# Fitting a nanobody to a glutaredoxin-related protein

The surface this nanobody covers on the glutaredoxin-related protein from Halonotius consists of a helix, the exposed edge of a neighbouring strand, and nearby loops.

Target sequence: MSEPVDITVYSREDCHLCAVALSRIDEGSEETGVAVDVTEIEIDDDPELEAEYGDSVPVVFIEGDREFDYTVDTDELAQTLESAG

Starting nanobody: DVQLVESGGGLVQAGGSLRLSCAASGFTLSDYITYWGRQAPGKGREWVSGIFPSGFVRAYASSVKGRFTISRDNAKNTLYLQMNNLKPEDTALYYCARLVDDLFGGRVNEDDHWGQGTQVTVSS

The predicted pose of the binder on its target:
């Protein structure tokens, strides 16, 4: 069995786009059969994270590489997951 | 009747491990997003880890990533949380929940279905 792909999502409290991004990650994982572990990091209380990512949330890193800002393209996500898995 | 019953809590020394169980009845775990949350004394409720219906996607709060593992046994309709390298700040009432909304946002929702919880106490 392959190890799950590591995804980090920088998010905000009460962020609809962040919730949509997680839903799309789930769709891509299910479509490809590639397991995913997600770490969610809220930026709300961290001034450095707010400065870095606040205008771009949700920000999605896959296996340490920044892959998406704002929206997750499901076709690109699926391709990335298949390459990583 | 939807029920979630947690067990496996206890007193453990820092650096130790515990495995929590959540027996679900009245619904099938694999049909819903389900999660573990916790509430430390004097603090608000904090989500800890969630698992999506397919079991392919697991989500973790950054504070527990690498130490806690969520898993599910569909045949037993039971959700688990394996907690390793426990720290005093992990002391809390741990509960499992079924998400009401289809969109998971990495936070607890007061309208979710909740178990009563199991106490985890980590001594320094």
């Amino acid at each position: 069995m392959s190890e799950p792909v590591d995804i980090t999502v920088y998010s905000r409290e009460d962020c609809h786009l962040c919730a949509v991004a997680l839903s799309r990650i789930d769709e891509g994982s299910e479509e490809t059969g590639v397991a995913v572990d997600v770490t969610e990091i809220e930026i709300d209380d961290d001034p450095e994270l707010e400065a870095e990512y606040g205008d771009s949330v949700p920000v999605v890193f896959i296996e340490g590489d920044r892959e998406f800002d704002y929206t997750v393209d499901t076709d690109e996500l699926a391709q990335t997951l298949e390459s990583a898995g | 009747d939807v029920q979630l019953v947690e067990s496996g809590g206890g007193l453990v020394q820092a650096g130790g491990s515990l495995r929590l169980s959540c027996a679900a009845s009245g619904f099938t775990l694999s049909d819903y997003i389900t999660y573990w949350g916790r509430q430390a004394p004097g603090k608000g409720r904090e989500w800890v880890s969630g698992i999506f219906p397919s079991g392919f996607v697991r989500a973790y709060a950054s504070s527990v990533k690498g130490r806690f593992t969520i898993s599910r046994d569909n045949a037993k309709n039971t959700l688990y949380l394996q907690m390793n390298n426990l720290k005093p700040e992990d002391t809390a009432l741990y509960y499992c929940a079924r998400l009401v909304d289809d969109l998971f946002g990495g936070r607890v929702n007061e309208d979710d279905h909740w178990g009563q919880g199991t106490q985890v106490t980590v001594s320094s």

Numbering runs sequentially along each chain, not by an antibody scheme, and every replacement is in the binder. However believable, the structures and binding effects here are computed, not measured.

## Step 1: Phe56→Gly and Arg107→Pro

Phe56 in CDR2 rests against target Gly33 and Ala35, with a backbone hydrogen bond to Val36. Binder Arg107 in CDR3 forms a salt bridge with target Asp14. What do glycine and proline do here?

Prediction: The modelled interface deteriorates sharply, and no reliable pose emerges. Lost contacts or altered loop flexibility could be responsible, at either position.

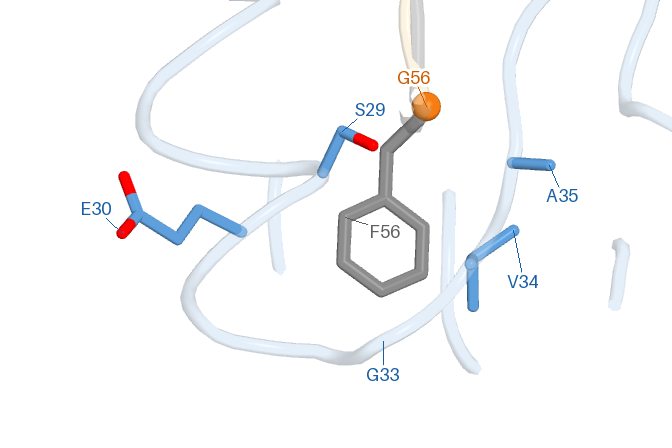
Phe56→Gly near target Gly33 and Ala35, with the old side chain gray, the new one orange and target residues blue. Here and below, any dashes link polar atoms that lie close in one sampled model; the description keeps to bonds found in a majority of the models.

## Step 2: Phe56→Gly and Leu103→Tyr

Leu103 in CDR3 touches Ala19 on the target helix. What if it becomes tyrosine while Phe56 again becomes glycine?

Prediction: This pair is expected to hurt badly. Again the binder cannot be placed confidently, which casts suspicion on the shared glycine without isolating it.

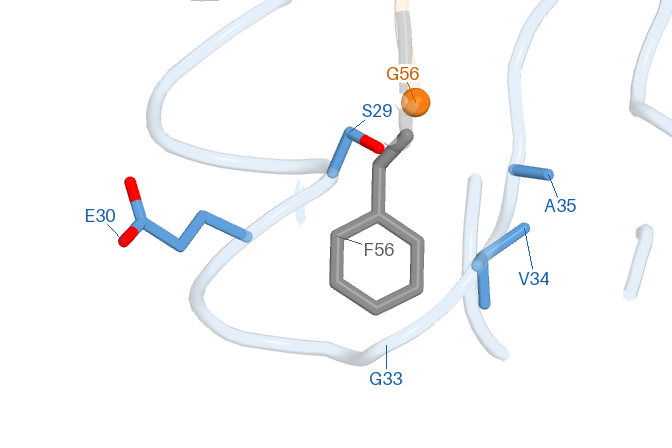
Phe56→Gly beside target Gly33, Val34 and Ala35.

## Step 3: Val57→Trp

Val57 in CDR2 leans on Asp26 of the target helix. How does tryptophan compare?

Prediction: A large deterioration of the modelled interface follows. No dependable pose is found, probably because the double ring is too bulky for the space between helix and strand.

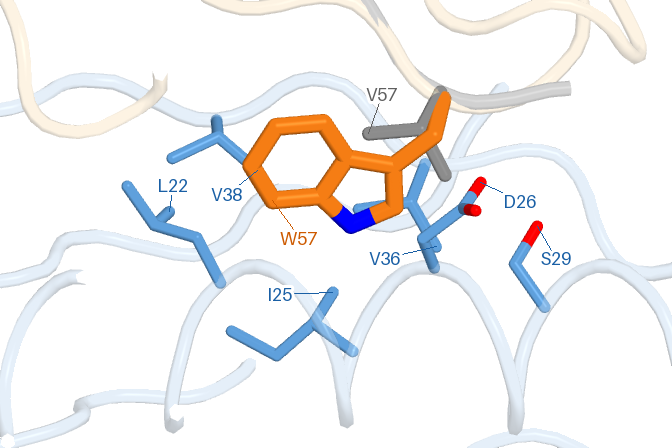
Val57→Trp laid onto the earlier pose, near target Ile25, Asp26 and Val38.

## Step 4: Phe56→Leu

Phe56 covers the target loop at Gly33 and Ala35. What happens with leucine?

Prediction: The modelled interface improves, and Leu56 enters the running best. The same contacts and backbone bond remain, so they do not explain the gain; a smaller hydrophobic group may simply fit more comfortably.

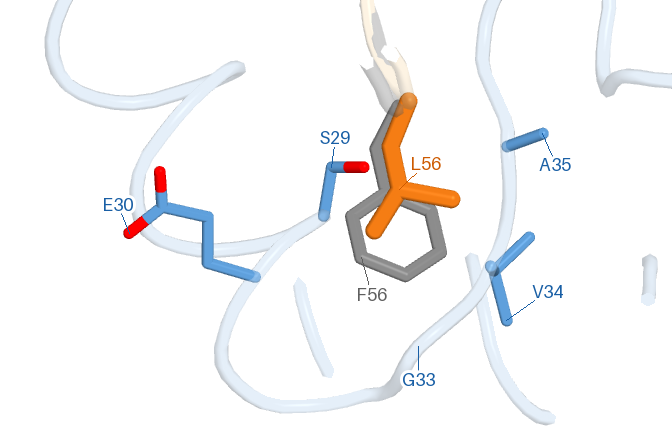
Phe56→Leu beside target Gly33 and Ala35.

## Step 5: Leu56→Met and Asn109→Ser

Leu56 lies against target Gly33 and Ala35, while binder Asn109 in CDR3 has no lasting target contact. How do methionine and serine fare?

Prediction: Together they are expected to hurt. Met56 keeps leucine's contacts and Ser109 gains none, leaving the cause unclear.

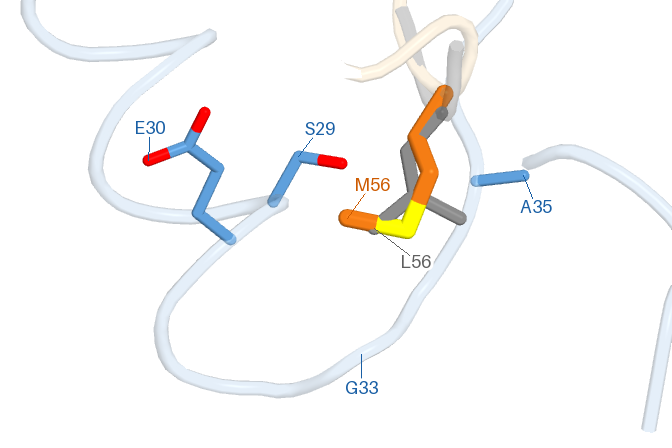
Leu56→Met near target Gly33 and Ala35.

## Step 6: Leu56→Thr

What if leucine's nonpolar contact with target Gly33 and Ala35 gives way to a short side chain bearing a hydroxyl?

Prediction: The modelled interface deteriorates. Thr56 hydrogen-bonds to target Ser29, and binder Ser54 to target Asp26, but the loop packing is lost. The new bonds apparently do not repay that loss.

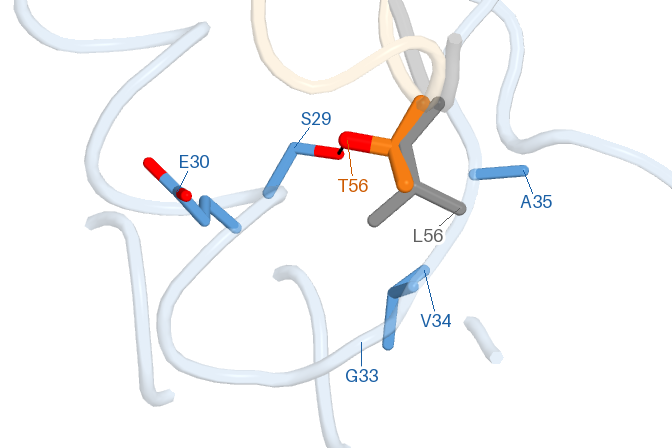
Leu56→Thr near target Ser29, Gly33 and Ala35.

## Step 7: Val57→Leu

Val57 contacts target Asp26. What does leucine, one carbon larger, change?

Prediction: It is expected to help, and the running best now carries Leu56 and Leu57. Leu57 keeps target Asp26 and reaches Ile25, Val36 and Val38, probably filling a hydrophobic groove between helix and strand.

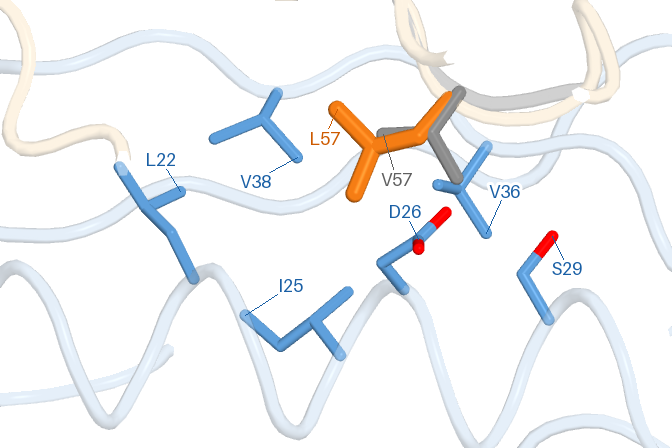
Val57→Leu among target Ile25, Asp26, Val36 and Val38.

## Step 8: Ser54→Asn and Gly105→Thr

Ser54 in CDR2 sits against target Glu30. Binder Gly105 in CDR3 grazes target Ala19, Leu22 and Glu40. What comes of enlarging both?

Prediction: The modelled interface deteriorates. Asn54 only brushes target Glu30 and Thr105 makes little contact, although binder Phe104 settles against target Leu22. The looser fit at 54 may matter, but this step cannot separate the replacements.

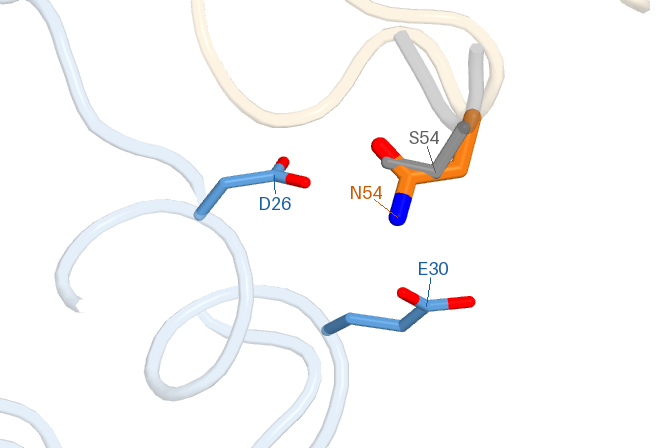
Ser54→Asn near target Asp26 and Glu30.

## Step 9: Arg58→Asn

Arg58 in CDR2 pairs its backbone with target Val36 and Val38 and its charge with Asp37. What does neutral asparagine do?

Prediction: This replacement is expected to hurt. The backbone bonds survive and binder Phe104 gains contact with target Leu22, but the salt bridge disappears, which is the likely cost.

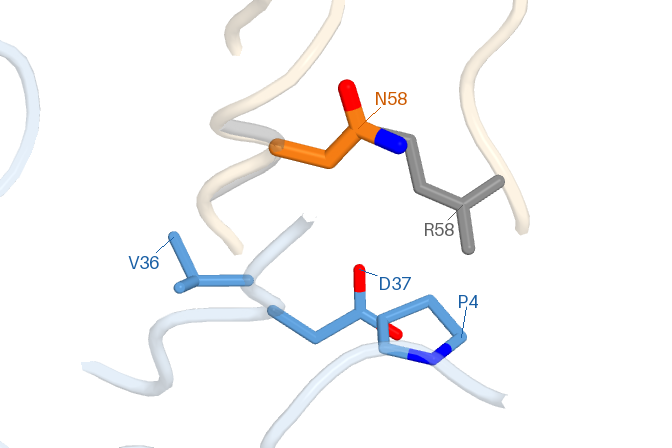
Arg58→Asn near target Val36 and Asp37.

## Step 10: Gly105→Thr and Glu110→Ala

Gly105 skims the target, and Glu110, also in CDR3, has no persistent contact with it. What follows from replacing both?

Prediction: The modelled interface holds about level, and neither replacement is kept. Thr105 just reaches target Ala19, and binder Arg107 adds contact with target Asp14. Both replaced positions appear peripheral.

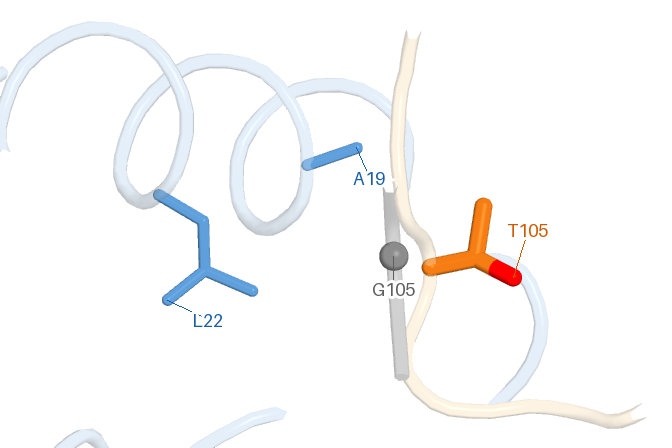
Gly105→Thr near target Ala19 and Leu22.

## Step 11: Leu56→Phe and Arg58→Asn

In the running best, Leu56 touches target Ser29, Gly33 and Ala35, and binder Arg58 pairs with target Asp37. How do phenylalanine and asparagine combine?

Prediction: They are expected to hurt severely. Phe56 adds contact with target Glu30 and a backbone hydrogen bond to Ser29, and binder Ser54 bonds to target Asp26, but the salt bridge goes. The penalties implied by steps 4 and 9 seem to accumulate despite the added contacts.

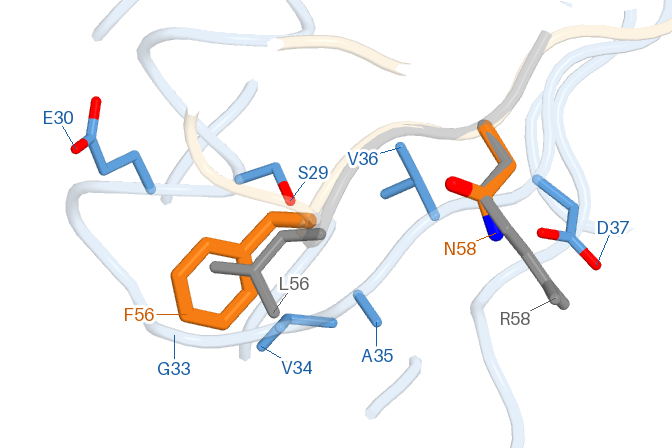
Leu56→Phe and Arg58→Asn near target Ser29, Glu30, Ala35 and Asp37.

## Step 12: Gly105→Thr

Gly105 lies at the fringe of target Ala19, Leu22 and Glu40. What does threonine do alone?

Prediction: Essentially no change is expected, and glycine stays. Thr105 makes only glancing contact with target Ala19 and Glu40. This points to Ser54→Asn as the likely liability in step 8.

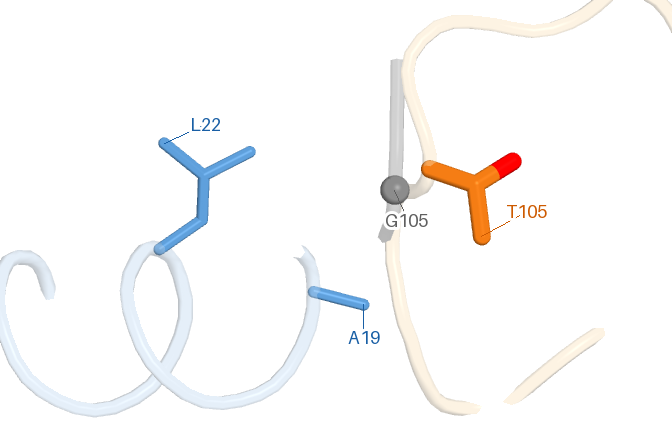
Gly105→Thr beside target Ala19 and Leu22.

## Step 13: Leu56→Asn

Leu56 covers target Ser29, Gly33 and Ala35. How does a polar residue of similar size compare?

Prediction: With asparagine the modelled interface deteriorates. Only the backbone bond to target Val36 remains, suggesting, as threonine did, that this patch prefers nonpolar cover.

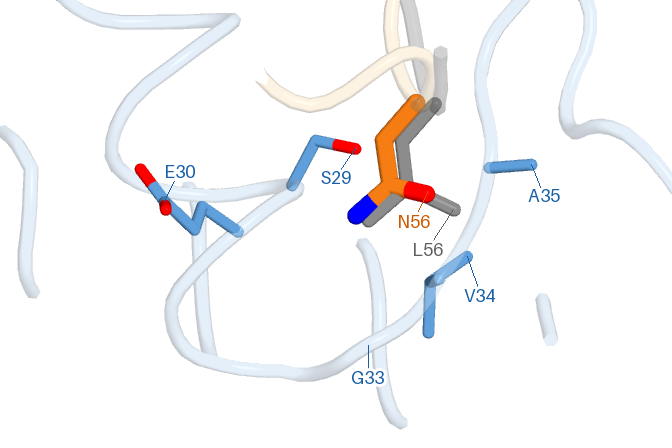
Leu56→Asn near target Ser29, Gly33 and Ala35.

## Step 14: Arg58→Gln

Arg58 offers a positive charge to target Asp37. What happens with glutamine, which is neutral but longer than asparagine?

Prediction: The modelled interface deteriorates greatly. Again the backbone bonds persist without the salt bridge, supporting a role for charge. The contacts do not show why glutamine fares worse than asparagine.

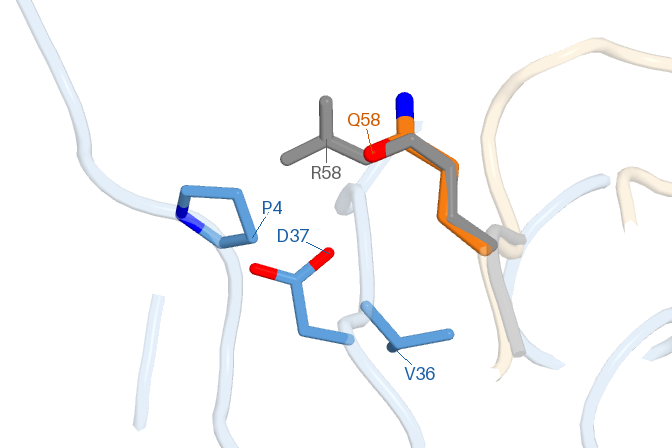
Arg58→Gln near target Val36 and Asp37.

## Step 15: Leu56→Met and Gly106→Tyr

Leu56 rests on target Ser29, Gly33 and Ala35, while binder Gly106 in CDR3 scarcely meets target Leu22, Glu40 and Glu42. What do methionine and tyrosine change?

Prediction: The modelled interface improves, and both join the running best. Tyr106 lies against target Cys18, Leu22 and Glu40, while Met56 trades target Ser29 for Val34. Binder Phe52, Leu57 and Phe104 also close around target Leu22. That cluster is a plausible source of the gain, though neither replacement is tested alone.

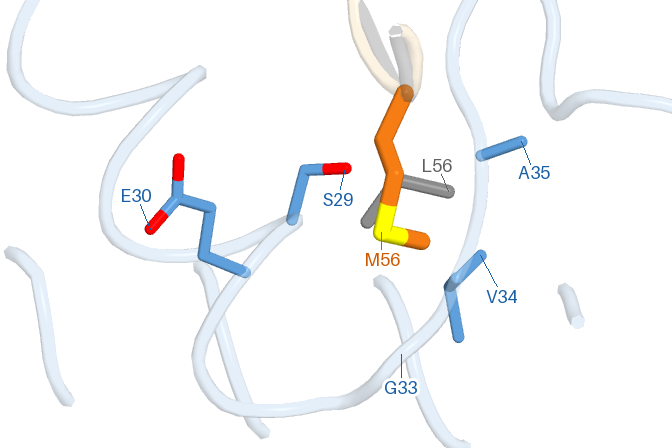
Leu56→Met beside target Gly33, Val34 and Ala35.

## Step 16: Ser54→His and Leu103→Met

Ser54 meets target Glu30, and Leu103 meets target Ala19, toward opposite ends of the helix. How does this pair of replacements fare?

Prediction: It is expected to hurt greatly. His54 gains a hydrogen bond to target Glu30, but Met103 only skims target His16 and Ala19, and binder Arg107 loses its salt bridge to target Asp14. CDR3 may have loosened, through either replacement.

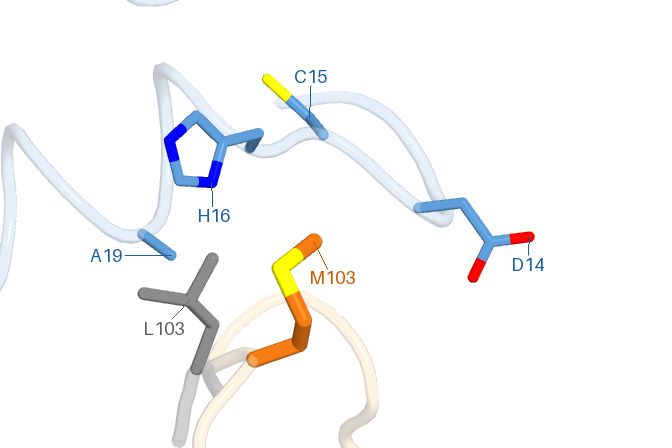
Leu103→Met near target His16 and Ala19, with the old binder laid onto the new pose.

## Step 17: Leu57→Phe

Leu57 now sits among target Leu22, Ile25, Asp26, Val36 and Val38. What does an aromatic ring do there?

Prediction: The modelled interface deteriorates steeply. Phe57 keeps those neighbours, but binder Trp47, Phe52 and Ser54 lose target Glu40, Leu22 and Glu30, respectively. The ring probably wedges the surfaces apart, consistent with the tryptophan result.

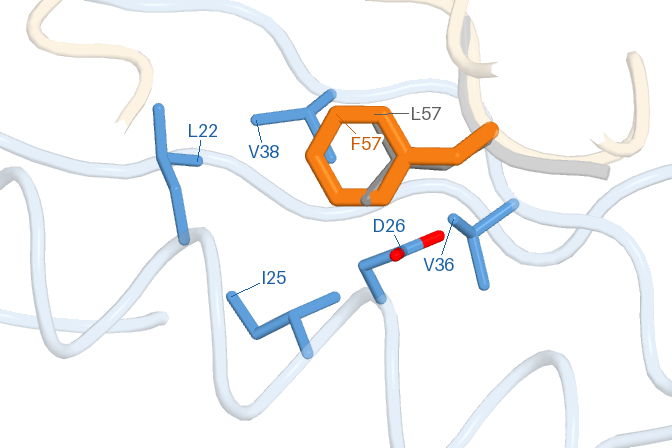
Leu57→Phe among target Leu22, Ile25, Asp26, Val36 and Val38.

## Step 18: Tyr106→Ser and Asn109→Gly

Tyr106 spans target Cys18, Leu22 and Glu40, while binder Asn109 has no stable partner on the target. What if both shrink?

Prediction: The replacements are expected to hurt badly. Ser106 merely grazes target Asp14. Binder Trp47 and Leu57 lose target Glu40 and Leu22, respectively, and the Arg107 salt bridge breaks. Losing the ring is the likelier cause, although a more flexible Gly109 could contribute.

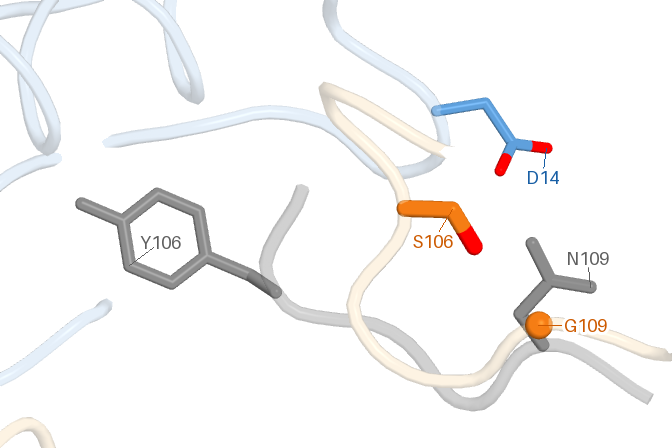
Tyr106→Ser and Asn109→Gly with target Asp14, the old binder laid onto the new pose.

## What this target wants

The overall best design comes from step 15 and carries Phe56→Met, Val57→Leu and Gly106→Tyr. Its interface is confidently modelled and is predicted to be far better than the starting one.

Final nanobody: DVQLVESGGGLVQAGGSLRLSCAASGFTLSDYITYWGRQAPGKGREWVSGIFPSGMLRAYASSVKGRFTISRDNAKNTLYLQMNNLKPEDTALYYCARLVDDLFGYRVNEDDHWGQGTQVTVSS

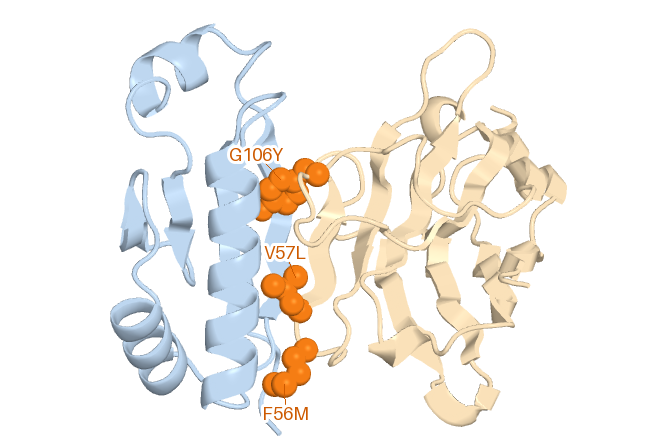
The final complex, with the target pale blue, the binder pale orange and side chains that differ from the start as orange spheres.

The predictions favor a binder that pairs with the target's exposed strand, using backbone bonds from positions 56, 58, 60 and 62 to target Val36, Val38 and Glu40. They favor arginine at 58, opposite target Asp37, and leucine at 57, in the groove beside the helix. Position 56 suits a nonaromatic hydrophobic side chain: leucine does best among single replacements, and methionine succeeds alongside Tyr106.

Along the helix, the favored design surrounds target Leu22 with binder Phe52, Leu57, Phe104 and Tyr106. It also keeps small Ser54, nonpolar Leu103 and the Arg107 salt bridge to target Asp14, though these are only replaced in pairs.

The predictions disfavor aromatic bulk at 57, neutral amides at 58, polar residues and probably glycine at 56, and probably larger residues at 54. An added hydrogen bond is not expected to compensate for lost packing or a broken salt bridge on this surface.